# Substitutions in a minibinder against a DUF2442 domain-containing protein

The target was a DUF2442 domain-containing protein from the PVC group.

Target sequence: MNYDVVTVEHVDGLRLKLSFADGASGEVDFKPFIDKGGVFSVLLDVEQFKLYSIDPDWNTITWNDGELDIAPETLYFEATGAWPNKEQILNVAETPPEYGSSSSK

Starting binder sequence: QTLLERLKEAMSEFYRTGNYDPETIFERMRAVFREYGLDFDREAFLRVRDELVNGESYAALRRLLKMVLAAQ

Predicted structure:
């Protein structure tokens, strides 16, 4: 998928630089995710945060032996400012906004 | 196709669009569990809802499945 995470680099603090299968890249500040608490609170320790890996099945960042992850679609949006390029999702299910609204430009 | 794979496929559509109505997600996840002869109530969903919706985490689906199986 174009939003598969390919590389991860620690920048500083709770920030990582990500690259994706389509060649896009960007930095993501994980503090908002971690500040939500719950299972993510373990990542307030930067040494634990730095122990990330890429999950080979989900192609996204994971921590804590697979118990923590964030969807790669979300990381793509946070890193690039755009949702992944999959127009068929806008067509599915209920009442999508309309065909081609995001792609007509 | 495993239940976990089906749950991930269903949840991915919500993450791709950024539209996270908790009630729609609850009913969709419940429908997927019922395809496999399983069910859960709103209290079980509430225990993982923040991770699914706010944390945007596929690992939360695995936790939901573990809770449902433990309750059998």
């Amino acid at each position: 998928m174009n939003y598969d995470v390919v590389t991860v680099e620690h920048v500083d603090g709770l920030r990582l630089k990500l690259s994706f299968a389509d060649g896009a890249s960007g930095e993501v500040d994980f503090k908002p995710f971690i500040d939500k608490g719950g299972v993510f609170s373990v990542l307030l320790d930067v040494e634990q945060f730095k122990l990330y890996s890429i999950d080979p099945d989900w192609n996204t960042i994971t921590w804590n032996d697979g118990e923590l992850d964030i969807a790669p679609e979300t990381l793509y949006f946070e890193a690039t400012g755009a949702w992944p390029n999959k127009e068929q999702i806008l067509n599915v299910a209920e009442t999508p906004p309309e065909y081609g609204s995001s792609s007509s430009k | 196709q495993t239940l976990l794979e089906r749950l991930k496929e269903a949840m991915s559509e919500f993450y791709r669009t950024g539209n996270y109505d908790p009630e729609t997600i609850f009913e969709r996840m419940r429908a997927v569990f019922r395809e496999y002869g399983l069910d859960f109530d709103r209290e079980a969903f509430l225990r993982v809802r923040d991770e699914l919706v706010n944390g945007e985490s596929y690992a939360a689906l695995r936790r939901l499945l573990k809770m449902v199986l433990a309750a059998q």

All structures and binding changes described here came from computation rather than measurement.

## Design 1: p.Tyr15Lys, p.Gly55Leu and p.Tyr58Trp

Binder Tyr15 lay against target Ala71 and Glu73, while Gly55, in helix 3, only grazed the target. Binder Tyr58, in helix 4, contacted target Trp58, Ala71 and Pro72 and hydrogen-bonded to Asp69 and Glu73. Versus the starting design, which served as the template, this variant was predicted to bind worse. It gave no reliable pose, and the loss could not be assigned to one substitution.

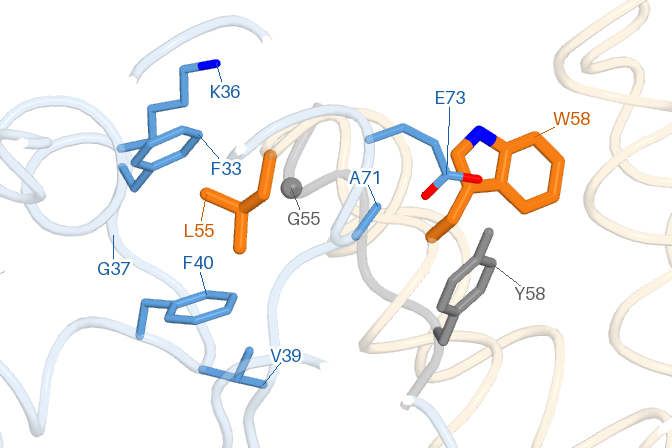
Binder p.Tyr58Trp and p.Gly55Leu near target Lys36, Phe40, Ala71 and Glu73, with old side chains gray, new ones orange and target residues blue. Dashes in these pictures mark polar contacts in a single prediction; the discussion ignores those that don't recur across predictions.

## Design 2: p.Lys8Trp and p.Glu51Leu

Lys8, in binder helix 1, rested against target Trp58, and Glu51, in helix 3, against target Val39. With both replaced, binding was expected to decrease relative to the template. The pose was uncertain, but adding hydrophobic side chains beside hydrophobic partners had apparently not been enough.

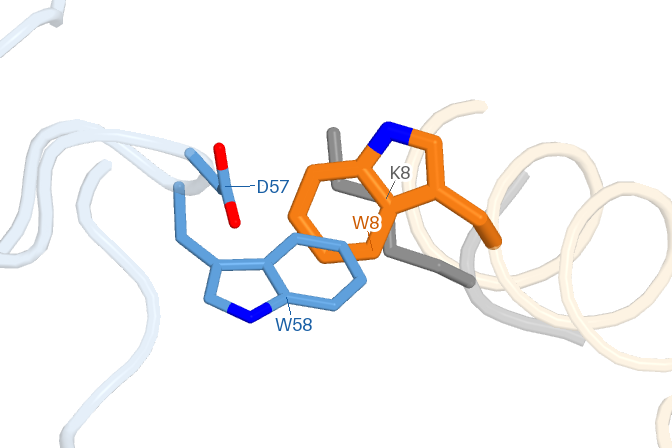
Binder p.Lys8Trp, laid onto the template's pose, near target Asp57 and Trp58.

## Design 3: p.Tyr58Ala

The ring of binder Tyr58 sat among target Trp58, Ala71, Pro72 and Glu73. Given alanine here, the binder was predicted to bind worse, and no dependable complex emerged. A methyl group could presumably replace neither the ring's broad surface nor its hydrogen bond to target Glu73.

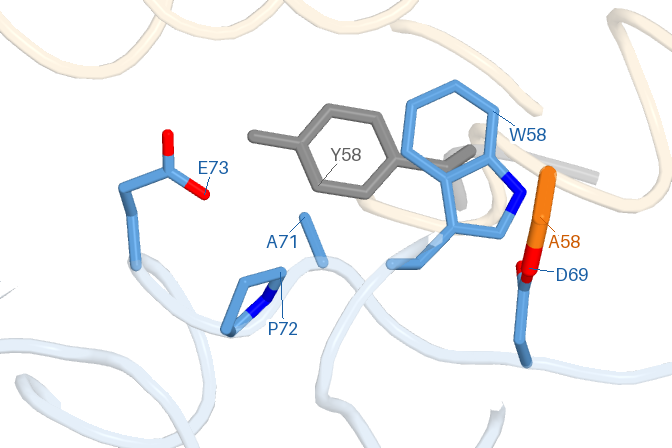
Binder p.Tyr58Ala with target Trp58, Asp69, Ala71, Pro72 and Glu73.

## Design 4: p.Gly18Trp and p.Ala59Lys

Binder Gly18, in a loop, just brushed target Trp83. Ala59, in helix 4, lay along target Glu67, Leu68 and Asp69, its backbone hydrogen-bonded to Asp69. Once these substitutions were introduced, the design became a weaker binder in the model, with an unresolved pose. Losing a flexible loop glycine may have outweighed any attraction between lysine and the target's acids.

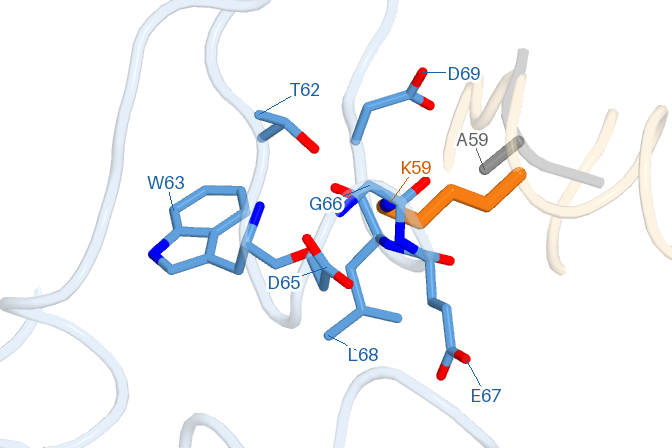
Binder p.Ala59Lys, laid onto the template's pose, near target Glu67, Leu68 and Asp69.

## Design 5: p.Arg16Lys and p.Ala59Leu

Arg16, in binder helix 1, touched target Glu73 and Ile89, and Ala59 faced target residues 67–69. Engineered into the template, the pair loosened predicted binding and left the pose in doubt. Lysine conserved the charge, so suspicion fell more on leucine beside acidic residues, although neither was tested alone.

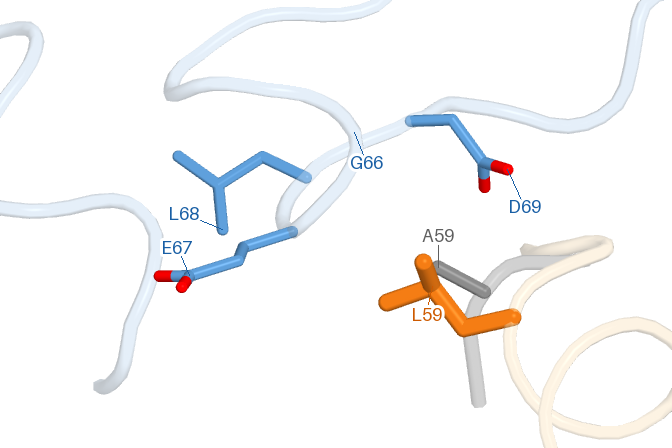
Binder p.Ala59Leu with target Gly66, Glu67, Leu68 and Asp69.

## Design 6: p.Asn54Phe

Asn54, in binder helix 3, hydrogen-bonded through its backbone to target Lys36. Against the template, p.Asn54Phe was predicted to bind worse, and it could not be placed reliably. Phenylalanine could in principle make the same backbone bond, so the contacts did not explain the loss.

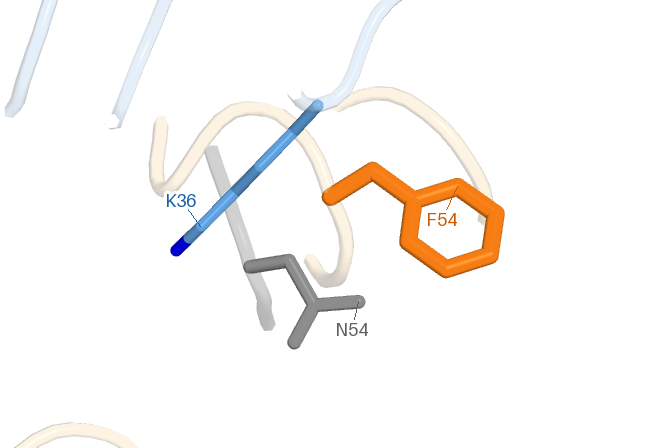
Binder p.Asn54Phe beside target Lys36.

## Design 7: p.Glu56Asp and p.Arg62Tyr

Binder Glu56, in the loop before helix 4, shared a main-chain hydrogen bond with target Ala71 and also bonded to Thr74. Binder Arg62 hydrogen-bonded to the backbone of target Gly66. With both substitutions, binding was expected to fall far below that of the template. No trustworthy pose remained. Aspartate may have been too short to reach target Thr74, and tyrosine removed a positive charge facing an acidic surface.

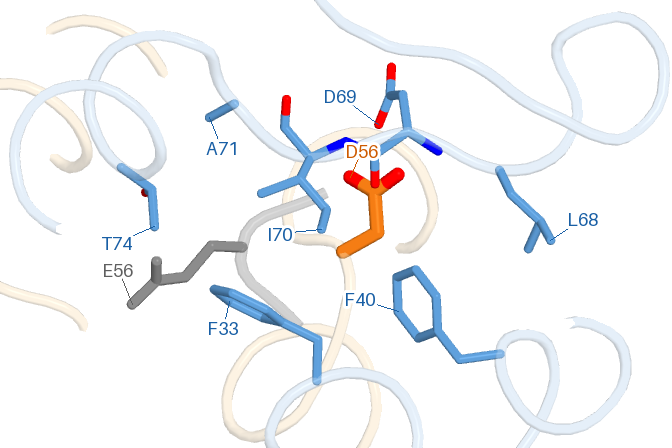
Binder p.Glu56Asp, laid onto the template's pose, near target Asp69, Ile70, Ala71 and Thr74.

## Design 8: p.Arg16Gln

Binder Arg16 contacted target Glu73 and Ile89. Given glutamine instead, the binder was predicted to bind about as well as before. Gln16 kept the Glu73 contact and lost Ile89, suggesting that neither the arginine's charge nor its reach mattered much. The template was unchanged.

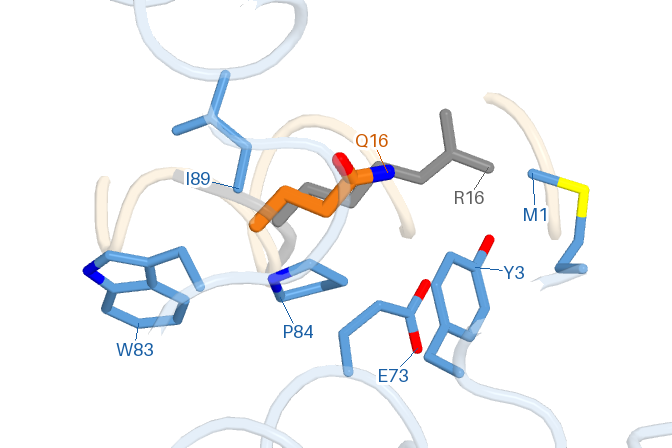
Binder p.Arg16Gln with target Tyr3, Glu73, Trp83 and Ile89.

## Design 9: p.Tyr15His and p.Ala59Trp

Binder Tyr15 covered target Ala71 and Glu73, and Ala59 adjoined target residues 67–69. Once both were replaced, the design became a weaker binder by prediction, without a credible pose. A smaller ring at 15 may have covered too little, or the rigid indole at 59 may have crowded the interface.

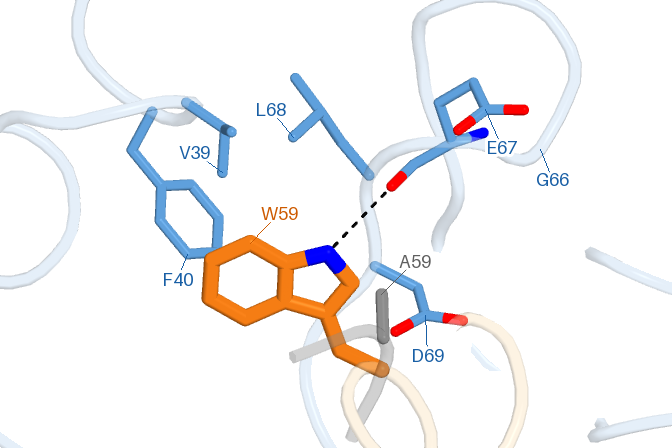
Binder p.Ala59Trp with target Val39, Phe40, Glu67 and Asp69.

## Design 10: p.Lys8Arg, p.Arg16Ala and p.Asn54Lys

Binder Lys8 touched target Trp58, Arg16 touched target Glu73 and Ile89, and the Asn54 backbone bonded to target Lys36. Engineered together, these substitutions roughly preserved predicted binding. Arg8 stayed against target Trp58, adding a hydrogen bond to its backbone and a salt bridge with Asp4. Ala16 still met target Glu73, and Lys54 kept the backbone bond. Gains and losses may have cancelled, and the template was retained.

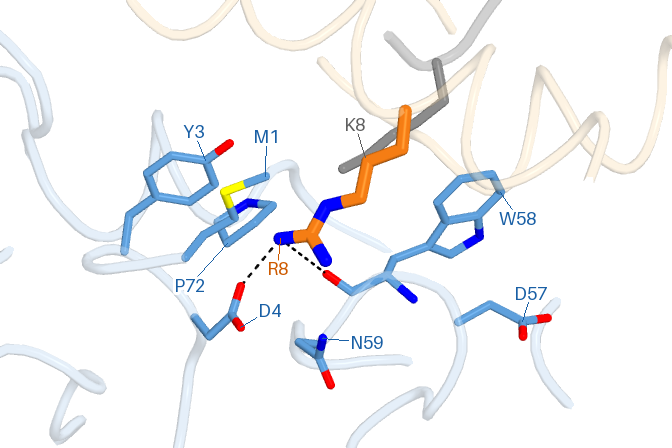
Binder p.Lys8Arg with target Tyr3, Asp4, Asp57 and Trp58.

## Design 11: p.Tyr58Phe

This substitution removed only the hydroxyl of binder Tyr58, the residue that lay against target Trp58 and bonded to Glu73. Compared with the template, the variant was predicted to bind worse, and its pose was unreliable. The ring alone seemed insufficient, pointing to the hydrogen bond with target Glu73 as an important anchor.

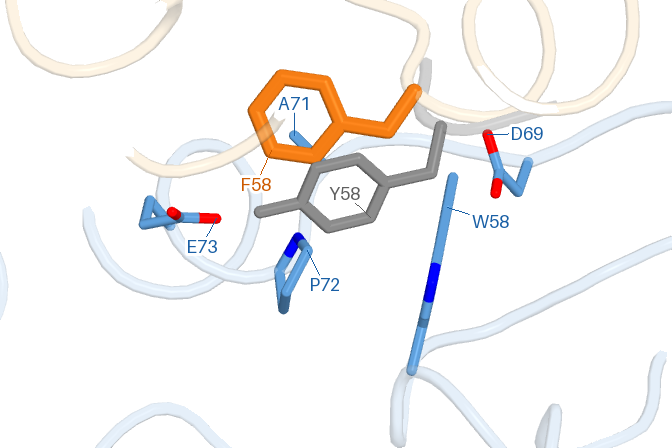
Binder p.Tyr58Phe with target Trp58, Ala71, Pro72 and Glu73.

## Design 12: p.Gly55Ile

Binder Gly55 made only glancing contact with target Lys36, Phe40, Asp69 and Ile70. With isoleucine there, binding was expected to increase greatly, and this design became the template.

Ile55 nestled against target Lys36 and Phe40, probably filling a hydrophobic gap that glycine had left open. Elsewhere, binder Lys8 gained a hydrogen bond to target Tyr3, and binder Tyr15 and Arg16 reached target Trp83. Leucine at 55 in design 1 may have fitted differently or been masked by the loss of both tyrosines.

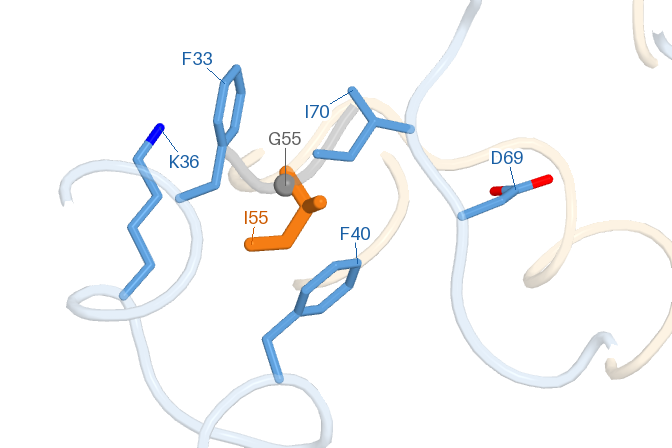
Binder p.Gly55Ile with target Phe33, Lys36, Phe40, Asp69 and Ile70.

## Design 13: p.Glu56Tyr and p.Ala59Val

In the new template, binder Glu56 bonded to target Ala71 and Thr74, and Ala59 to target Asp69. Given tyrosine and valine, the binder was expected to bind worse.

Both backbone bonds survived, Val59 touched target Glu67, and binder Ile55 gained target Phe33 and Ile70. However, Tyr56 lost target Thr74. The binder's Lys8 also lost its bond to target Tyr3, its Tyr15 left Ala71, and its Arg62 lost a salt bridge with Asp55. Extra packing apparently did not repay these losses.

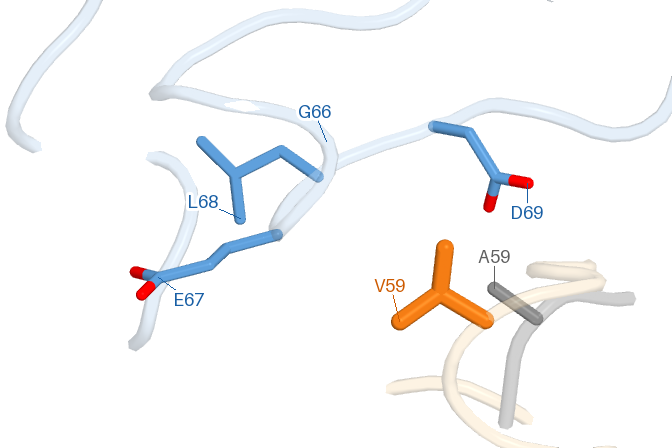
Binder p.Ala59Val, with the old binder laid onto the new pose, near target Glu67, Leu68 and Asp69.

## Design 14: p.Asp41Ser and p.Glu56His

Binder Asp41, in a loop, had no stable target contact, while Glu56 engaged target Ala71 and Thr74. Once both substitutions were introduced, the design became a tighter binder in the model and was adopted as the template.

His56 kept both of glutamate's hydrogen bonds, and Ser41 stayed clear of the target. Binder Arg16 gained target Tyr3 and Glu73, and Ala59 gained Glu67, while helix 1 lost its contacts with target Trp83 and Lys8 its bond to Tyr3. Each substitution removed a negative charge, which plausibly eased repulsion from the acidic target, but neither was isolated.

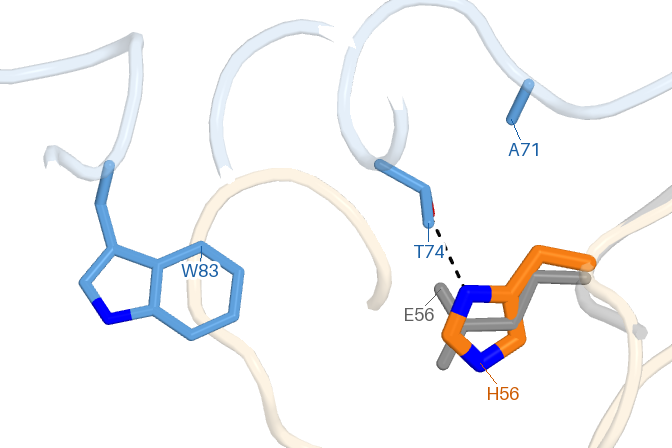
Binder p.Glu56His with target Ala71, Thr74 and Trp83.

## Design 15: p.Lys66Ala

Lys66, in binder helix 4, made no lasting contact with the target. Engineered into the template, p.Lys66Ala left predicted binding about level, as might suit a position outside the interface. Ala66 was equally detached, although binder Arg62 gained a salt bridge with target Asp57. The substitution was not carried forward.

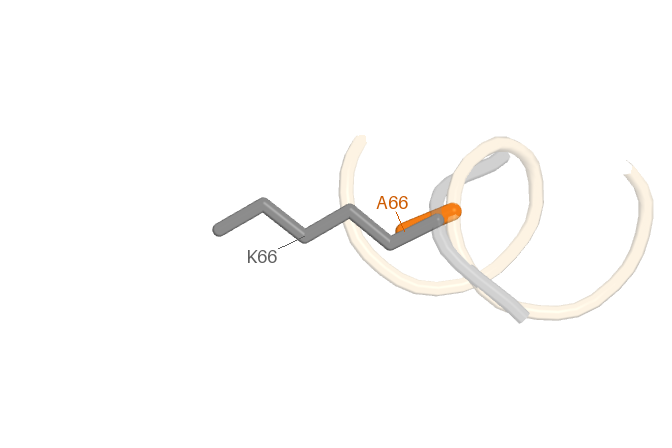
Binder p.Lys66Ala, with no target residue close enough to be drawn.

## Design 16: p.Arg16Ile, p.Met29His and p.Ala59Gln

Binder Arg16 touched target Tyr3 and Glu73, and Met29, in helix 2, had no persistent contact. Binder Ala59 touched target Glu67 and bonded to Asp69. Versus the template, the variant was predicted to bind better, and all three substitutions were kept.

Ile16 lay against target Glu73, Trp83, Pro84 and Lys86. Gln59 met target Gly66 and retained the backbone bond to Asp69, while His29 stayed off the interface. Binder Leu4 gained target Asp57, and Lys8 gained a salt bridge with target Asp4 and a bond to the Trp58 backbone. Hydrophobic burial at 16 was a plausible contributor, though the credit could not be divided.

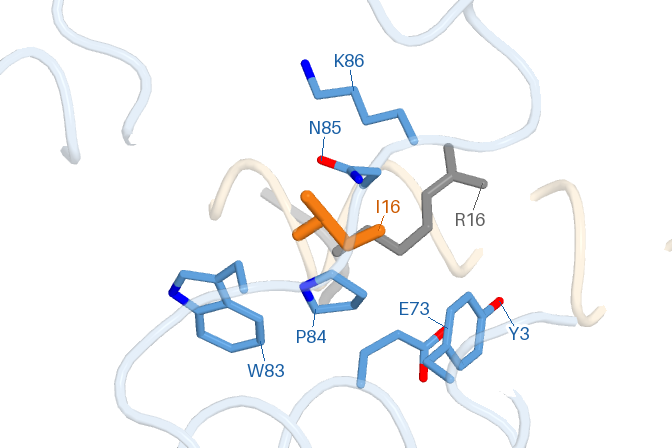
Binder p.Arg16Ile with target Glu73, Trp83, Pro84 and Lys86.

## The final design

Design 16 was the best overall, with a confidently modelled interface and far stronger predicted binding than the start. It carried p.Arg16Ile, p.Met29His, p.Asp41Ser, p.Gly55Ile, p.Glu56His and p.Ala59Gln.

Final binder sequence: QTLLERLKEAMSEFYITGNYDPETIFERHRAVFREYGLDFSREAFLRVRDELVNIHSYQALRRLLKMVLAAQ

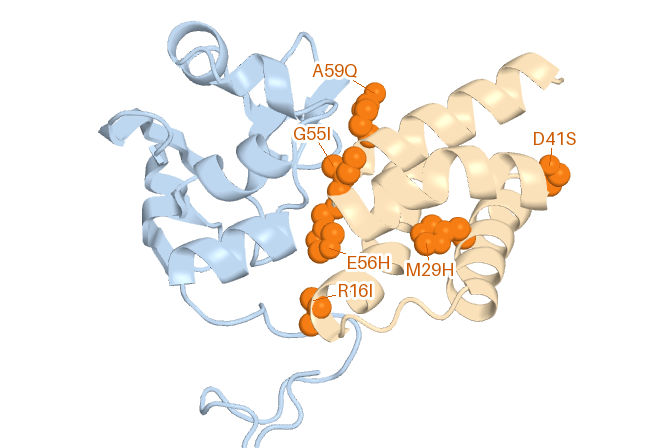
The final complex, with the target pale blue, the binder pale orange and side chains that differ from the start as orange spheres.

## What this target wanted from a binder

The predictions favored an interface centred on binder residues 55–59. Position 55 was best served by isoleucine against target Phe40, the only substitution that gave a large gain alone. Position 58 needed tyrosine, with its ring against target Trp58 and Pro72 and its hydroxyl available to Glu73. Position 56 suited histidine, which reached target Thr74 without adding negative charge. Binder Ser57 and the backbones of 56, 58 and 59 held target Asp69 and Ala71.

Around this core, the favored design placed binder Lys8 by target Asp4 and Trp58, and binder Arg62 by target Asp55 and Asp57. Binder Tyr15 covered target Ala71 and Glu73. Position 16 was permissive, with isoleucine reaching target Trp83 and Pro84, and position 59 accepted alanine or glutamine.

The clearest things to avoid were alanine or phenylalanine at binder position 58 and phenylalanine at 54. Replacing binder Tyr15 or Arg62, or placing tryptophan at 8, aspartate or tyrosine at 56, or lysine, leucine, valine or tryptophan at 59, also accompanied weaker predicted binding, but each was tested only alongside other substitutions.